Designing a minibinder against a putative molybdenum-pterin-binding protein

The target is a putative molybdenum-pterin-binding protein from Thermoproteaceae, possibly a single domain of it: MVVRVKTRVWVDKDGQEIIGPGIYNILKALEETGSIASAARKLGYSYKFIWTYIKKLEDVLGVPLVESRRGGKERGVSELTEVGKLLLSYYENMNKEVEQVVRAWEGKFTELLSHLDQYVSKPSREEEEIPYYEEE

The starting design is an 83-residue minibinder: MDDEQVADAARIAARPGSLPSFIIDAAAESVGADGFRRLIEAVKREVREEHRAGEISAETRDEQLANLSQLERDVDAWERRNQ

Folding the sequences together gives this model.
Amino acid sequence: MVVRVKTRVWVDKDGQEIIGPGIYNILKALEETGSIASAARKLGYSYKFIWTYIKKLEDVLGVPLVESRRGGKERGVSELTEVGKLLLSYYENMNKEVEQVVRAWEGKFTELLSHLDQYVSKPSREEEEIPYYEEE
Amino acid sequence: MDDEQVADAARIAARPGSLPSFIIDAAAESVGADGFRRLIEAVKREVREEHRAGEISAETRDEQLANLSQLERDVDAWERRNQ
């Protein structure tokens, strides 16, 4: 028996998602690759989409999340700002704690589901049984 | 946002889950609700093709199609708010 508790966790600021699985994957790919072009290639999305996504998120937050290096070229090198790195770190740490709670409750549901036979009604045995069976 | 960007937004919604409302709004404002729906249908076709090609399981296909159907409902909600 395999019991899984499934979750999706994201953070809203005034009704606007500021980090969740999608935003996390984009910012993480940028941190790992050092450029929007490489992050887009890694994720399988267009450069223009990733750039637009980041810029709209910056508008929601009111602070930059990426900064250009060496002349500010659109497909050039971009680094996460301190805030961009903090968002990743906070989301990662939050998910580690959520995972601990999820594992604990999977254990509790496993215990419950492993003992469901004690809740089987005796009257249902008559309807389920073939004319011949052996009792204890 | 152009058609390619909106299709990418739909691909994110299918795979990692929901999109932020600011991306949904930007996409709908850029291509209109009908344009967004057409691009969502194109991504649904991609998901079905990926399954037919053996690249994803039937369970994954069904989950991604369900997520894209939810995105269509989000587009419908946007349309109602902006009438």
């Amino acid at each position: 028996m395999v019991v899984r508790v499934k979750t999706r966790v994201w953070v809203d600021k005034d009704g606007q998602e500021i980090i969740g699985p999608g935003i996390y994957n984009i910012l993480k790919a940028l941190e790992e690759t050092g450029s929007i072009a490489s992050a887009a290639r890694k994720l399988g999305y267009s450069y223009k989409f990733i750039w637009t996504y980041i810029k709209k998120l910056e508008d929601v937050l009111g602070v930059p999340l990426v900064e250009s290096r060496r002349g500010g070229k659109e497909r050039g090198v971009s680094e996460l700002t301190e805030v961009g790195k903090l968002l990743l770190s906070y989301y990662e740490n939050m998910n580690k704690e959520v995972e601990q709670v999820v594992r604990a409750w999977e254990g509790k549901f496993t215990e419950l589901l492993s003992h469901l036979d004690q809740y089987v009604s005796k009257p249902s045995r008559e309807e389920e049984e073939i004319p011949y069976y052996e009792e204890e | 946002m152009d058609d390619e960007q909106v299709a990418d937004a739909a691909r994110i919604a299918a795979r990692p889950g929901s999109l932020p409302s600011f991306i949904i709004d930007a996409a709908a404002e850029s291509v209109g609700a009908d344009g967004f729906r057409r691009l969502i249908e194109a991504v649904k076709r991609e998901v079905r093709e990926e399954h037919r090609a053996g690249e994803i399981s039937a369970e994954t296909r069904d989950e991604q199609l369900a997520n894209l159907s939810q995105l269509e409902r989000d587009v419908d909600a946007w349309e109602r708010r902006n009438q």

The site is mostly helical, with the target's aromatic Tyr45, Phe49 and Tyr53 lying among polar residues such as Glu17, Ser46, Lys48 and Lys56. The binder meets it with its N-terminus, its first two helices and the loop between them.

All structures and binding effects here are computed predictions, so experiments might show something different. Each round makes a substitution in the baseline, the best design so far.

1. Is binding predicted to be tighter or looser after Phe22Tyr? Result: Much tighter. In the binder's second helix, Phe22 rests against target Lys56, Leu57 and Val60. Tyrosine keeps those contacts, reaches target Gln16 and hydrogen-bonds to the backbone of target Glu17, while binder Ile23 gains contact with target Lys56. The hydroxyl probably adds a polar anchor without sacrificing the ring's packing. Tyr22 enters the baseline.

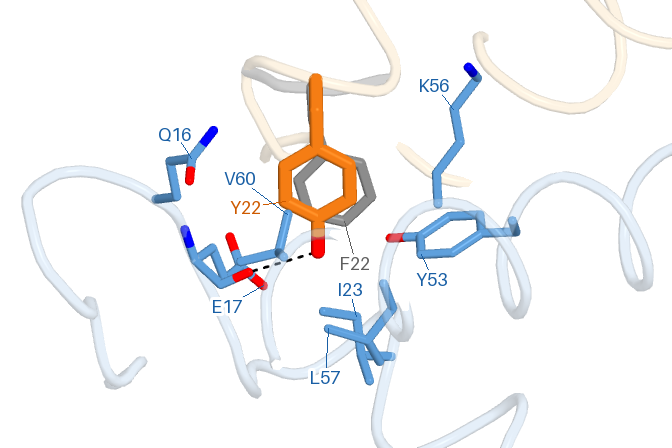
Phe22Tyr, with the old side chain gray, the new one orange and target residues, including Gln16, Glu17, Lys56, Leu57 and Val60, blue. Dashes in these pictures mark polar contacts in a single prediction; the discussion ignores those that don't recur across predictions.

2. How does predicted affinity change with Pro20Ile? Result: It falls sharply. Pro20, in the binder's connecting loop, sits against target Glu17 and Tyr53. With isoleucine, no reliable bound arrangement emerges. Proline's rigid ring may hold the loop in a shape that suits this surface, and Pro20 stays.

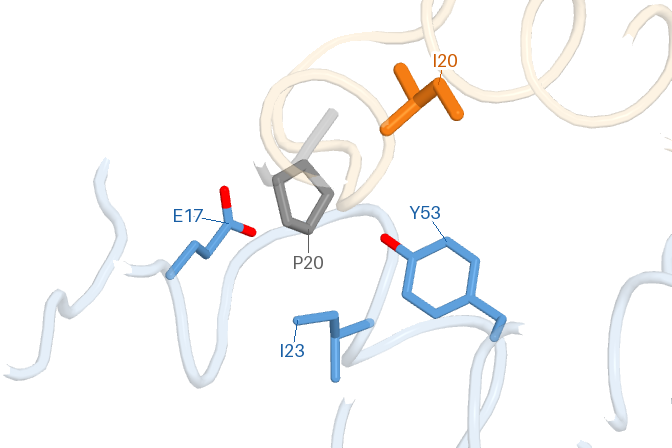
Pro20Ile, overlaid on the earlier design's pose, beside target Glu17, Ile23 and Tyr53.

3. Would Ile23Ala be preferred over the baseline for engaging the target? Result: No, the baseline is predicted to bind far better. The binder's Ile23, in the second helix, lies against target Tyr53 and Lys56. The alanine variant cannot be placed with confidence, plausibly because a methyl group is too short to supply that packing. Ile23 is kept.

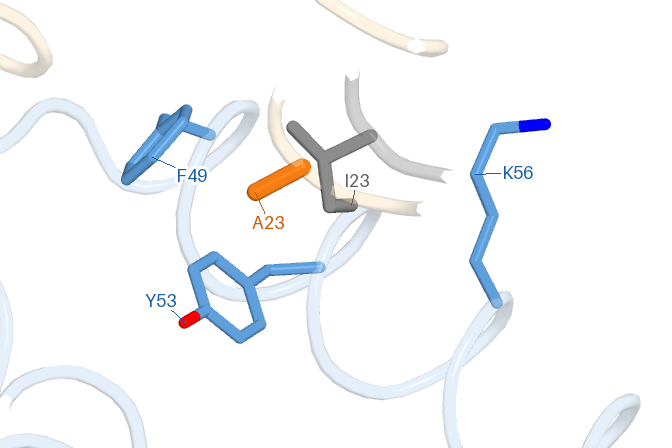
Ile23Ala with target Phe49, Tyr53 and Lys56.

4. Up, down or flat: how does Tyr22Gln affect predicted binding? Result: Far down. Binder Tyr22 combines packing around target Leu57 and Val60 with its bond to the target's Glu17 backbone, and glutamine leaves the binding mode uncertain. Since phenylalanine also supports a defined complex here, the ring seems to be the foundation and the hydrogen bond an addition. Tyr22 remains.

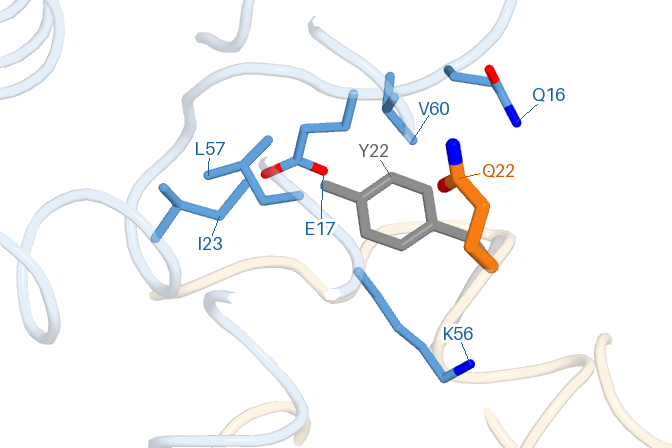
Tyr22Gln, overlaid on the earlier design's pose, near target Gln16, Glu17, Lys56, Leu57 and Val60.

5. Should we expect tighter or looser binding after Met1Phe? Result: Looser, by prediction. The binder's N-terminal Met1 touches target Phe49 and Thr52. Phenylalanine keeps Thr52 but trades Phe49 for target Lys56. A flexible chain may fit beside Phe49 more easily than a rigid ring does. The baseline keeps Met1.

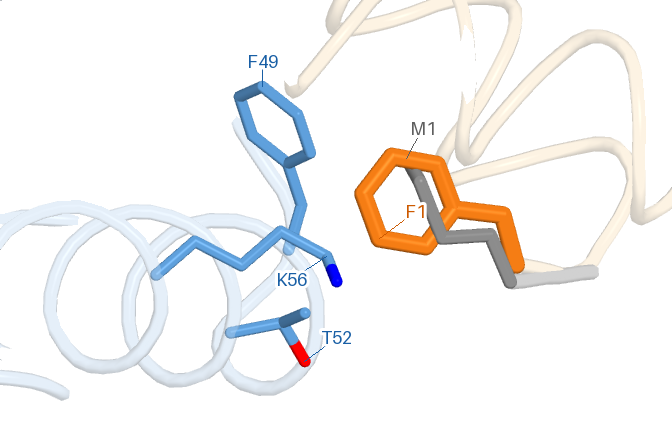
Met1Phe with target Phe49, Thr52 and Lys56.

6. What happens to predicted affinity with Asp8Phe? Result: It drops steeply. From the binder's first helix, Asp8 hydrogen-bonds to the backbone and side chain of target Ser46 and leans on target Tyr45 and Phe49. The variant yields no dependable complex. Phenylalanine's side chain cannot make those bonds, and having aromatic neighbours apparently does not compensate. Asp8 stays.

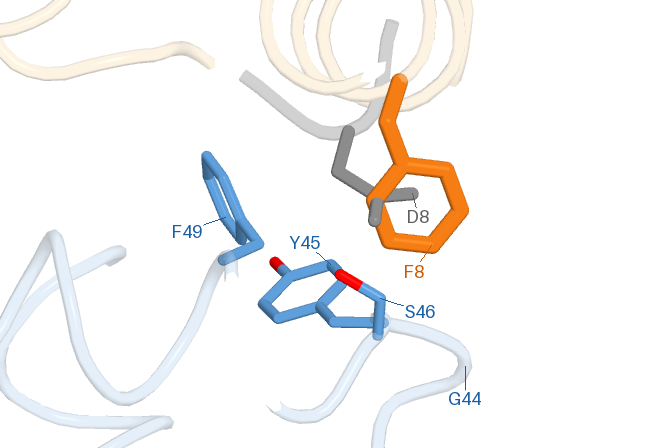
Asp8Phe with target Gly44, Tyr45, Ser46 and Phe49.

7. Would Ile12Gln be favored over the baseline? Result: Yes, it is predicted to bind better. Ile12, in the binder's first helix, makes nonpolar contact with target Ile26, Tyr45, Phe49 and Tyr53. Glutamine stays against the tyrosines and hydrogen-bonds to target Tyr53 and the backbone of target Gly22. Binder Arg15 also gains a bond to the backbone of target Leu43. Satisfying these polar groups seems to outweigh the lost packing, and Gln12 is carried forward.

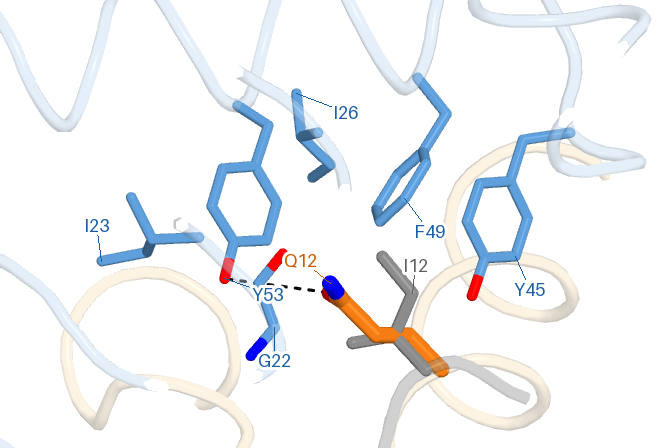
Ile12Gln among target Gly22, Ile26, Tyr45, Phe49 and Tyr53.

8. Does Asp2Val send modelled binding up or down, or leave it flat? Result: Down, by a wide margin. Near the binder's N-terminus, Asp2 forms a salt bridge with target Lys48. Uncharged valine cannot replace it, and the binder's placement becomes unreliable, suggesting that the charge pair secures this end. Asp2 is retained.

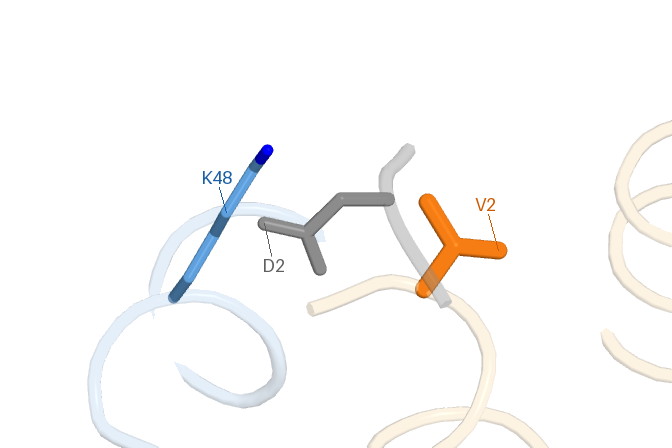
Asp2Val beside target Lys48.

9. Is computed binding tighter or looser after Ile23Val? Result: Looser. Valine at this second-helix position still meets target Tyr53 but no longer reaches target Lys56. Binder Arg15 loses its hydrogen bond and packing with target Tyr45, although binder Pro16 gains contact with target Pro21 and Gly22. Together with round 3, this suggests that the cost grows as the side chain shortens. The baseline keeps isoleucine.

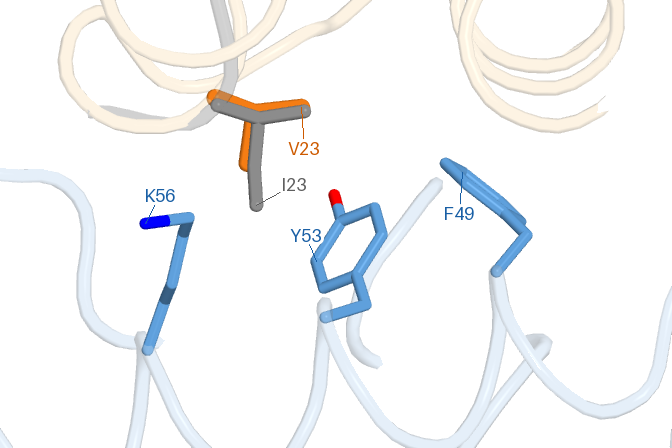
Ile23Val with target Phe49, Tyr53 and Lys56.

10. How does predicted affinity respond to Ala9Glu? Result: It falls a long way. Ala9, in the binder's first helix, faces the ring of target Phe49. No convincing complex is found with glutamate, probably because a larger, charged group is hard to accommodate against a nonpolar surface. Ala9 stays.

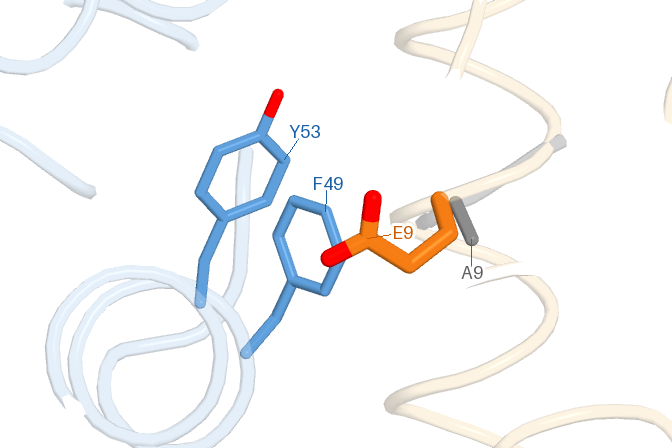
Ala9Glu, overlaid on the earlier design's pose, near target Phe49 and Tyr53.

11. Would Glu4Phe be chosen over the baseline for engaging the target? Result: No, the baseline is expected to bind much better. Glu4, early in the binder's first helix, touches target Ser46, whereas the variant has no well-defined docking position. A bulky ring may suit this polar spot poorly, but that contact alone does not explain so large a loss. Glu4 remains.

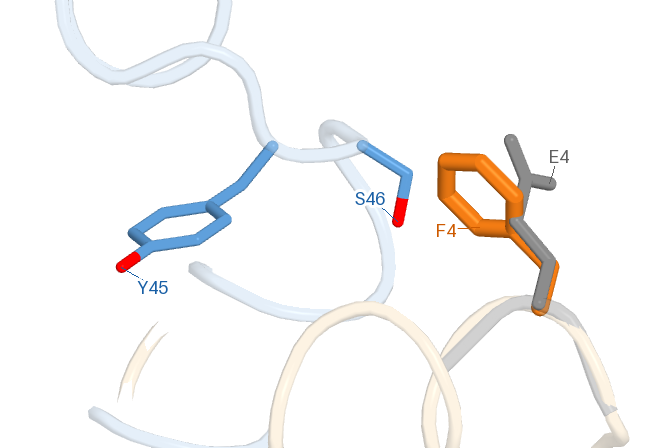
Glu4Phe, overlaid on the earlier design's pose, near target Tyr45 and Ser46.

12. Up, down or flat: where does Ser18Asn take predicted binding? Result: Essentially flat. Ser18, in the binder's loop, hydrogen-bonds to target Glu17. Asparagine instead lies against target Trp10, and binder Ala26 loses contact with target Lys56. These changes may roughly cancel. The baseline keeps Ser18.

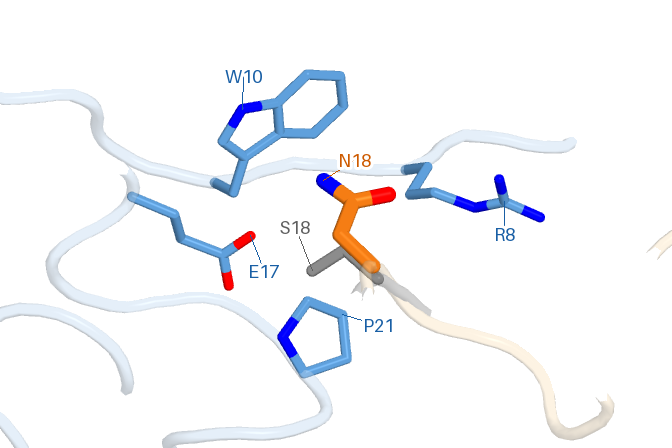
Ser18Asn with target Arg8, Trp10, Glu17 and Pro21.

13. Is modelled binding tighter or looser after Ser21Gln? Result: Neither, really. At the start of the binder's second helix, Ser21 only grazes target Gly15, and glutamine finds no consistent partner. There seems to be little to lose here. Ser21 stays.

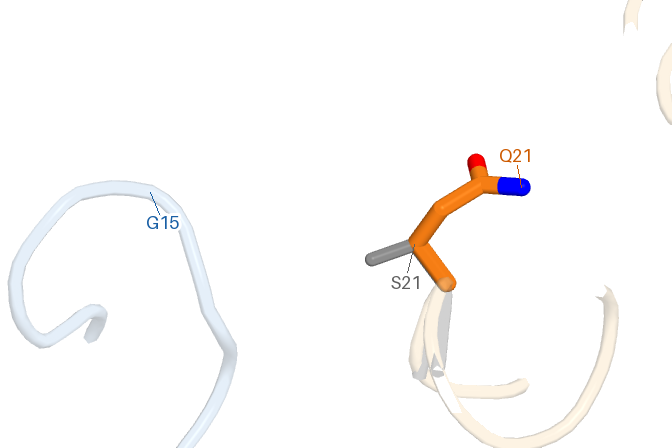
Ser21Gln near target Gly15.

14. What change in predicted affinity follows Ile23Met? Result: It holds about steady. Methionine preserves the second helix's contacts with target Tyr53 and Lys56 and adds target Phe49. However, binder Met1 leaves Phe49, and hydrogen bonds from binder Gln12 to target Gly22 and from binder Arg15 to target Tyr45 disappear. Those losses may offset the longer reach. Isoleucine is retained.

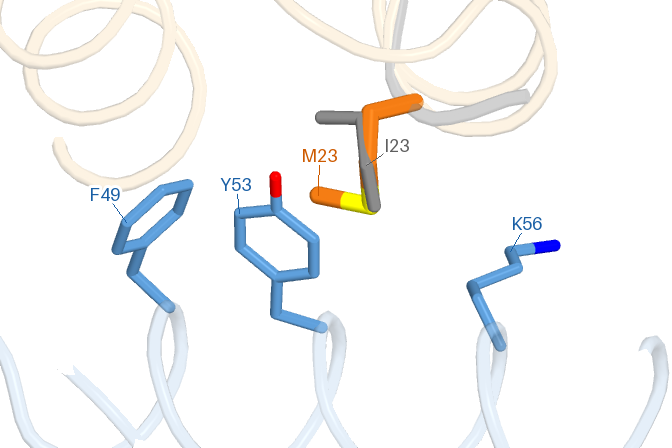
Ile23Met with target Phe49, Tyr53 and Lys56.

15. Would Ser21Asn be preferred to the baseline? Result: No; neither is predicted to bind appreciably better. Like serine, asparagine merely brushes target Gly15, supporting the idea that binder position 21 is peripheral. The baseline is unchanged.

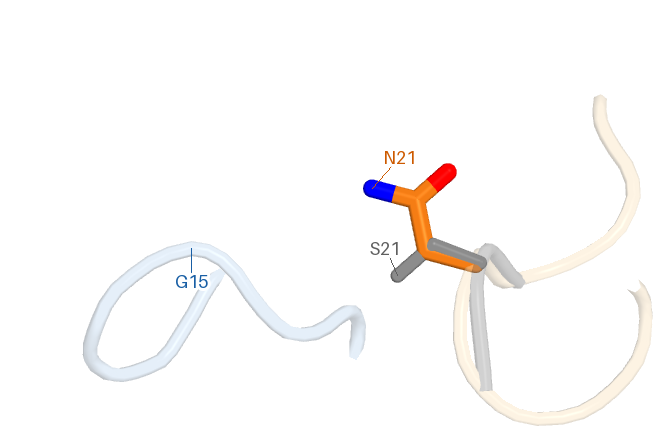
Ser21Asn near target Gly15.

16. Up, down or flat: how does Pro16Phe affect computed binding? Result: Up. At the end of the binder's first helix, Pro16 hardly reaches target Pro21. Phenylalanine spreads across target Pro21, Gly22 and Asn25. This broader coverage appears to outweigh the contacts lost by binder Met1, Ser18 and Ala26 with target Phe49, Glu17 and Lys56, respectively. Phe16 joins the baseline.

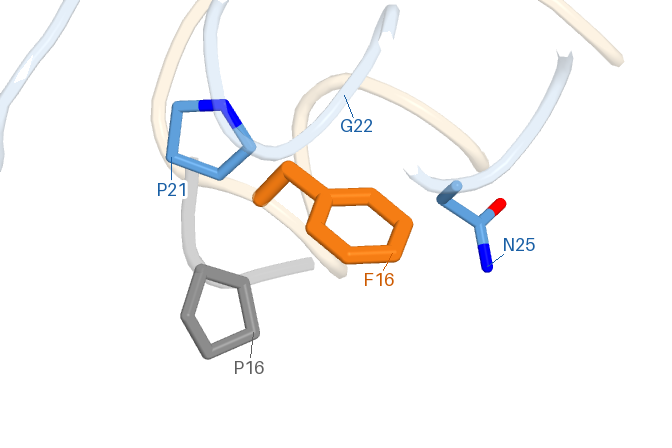
Pro16Phe with target Pro21, Gly22 and Asn25.

The best design overall carries Phe22Tyr, Ile12Gln and Pro16Phe. Its interface is modelled with confidence, and it is predicted to bind far better than the starting design.

Final sequence: MDDEQVADAARQAARFGSLPSYIIDAAAESVGADGFRRLIEAVKREVREEHRAGEISAETRDEQLANLSQLERDVDAWERRNQ

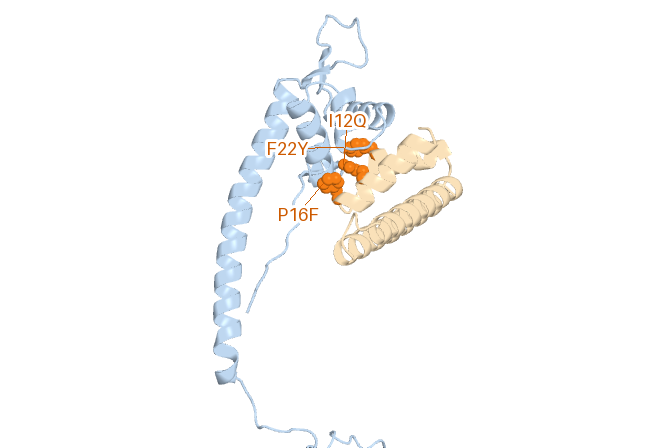
The whole final complex, with the target pale blue, the binder pale orange and the substituted side chains Gln12, Phe16 and Tyr22 as orange spheres.

What does this target want from a binder? The predictions favor polar anchors around close packing. Acidic binder residues at positions 2 and 8 engage target Lys48 and Ser46, respectively, while binder Gln5, never varied, bonds to target Lys48 and Thr52. Position 9 favors small alanine against target Phe49. Position 12 favors glutamine, which in the final complex bonds to target Gly22 and Tyr45, with binder Arg15 also engaging Tyr45.

Farther along the binder, the predictions favor a broad ring at 16, proline at 20, a hydrogen-bonding aromatic at 22 and a nonpolar side chain with the reach of isoleucine or methionine at 23. Positions 18 and 21 tolerate the polar substitutions tried. The changes to avoid, by these predictions, are phenylalanine at 1, 4 or 8, valine at 2, glutamate at 9, isoleucine at 20, loss of the ring at 22 and a shorter side chain at 23.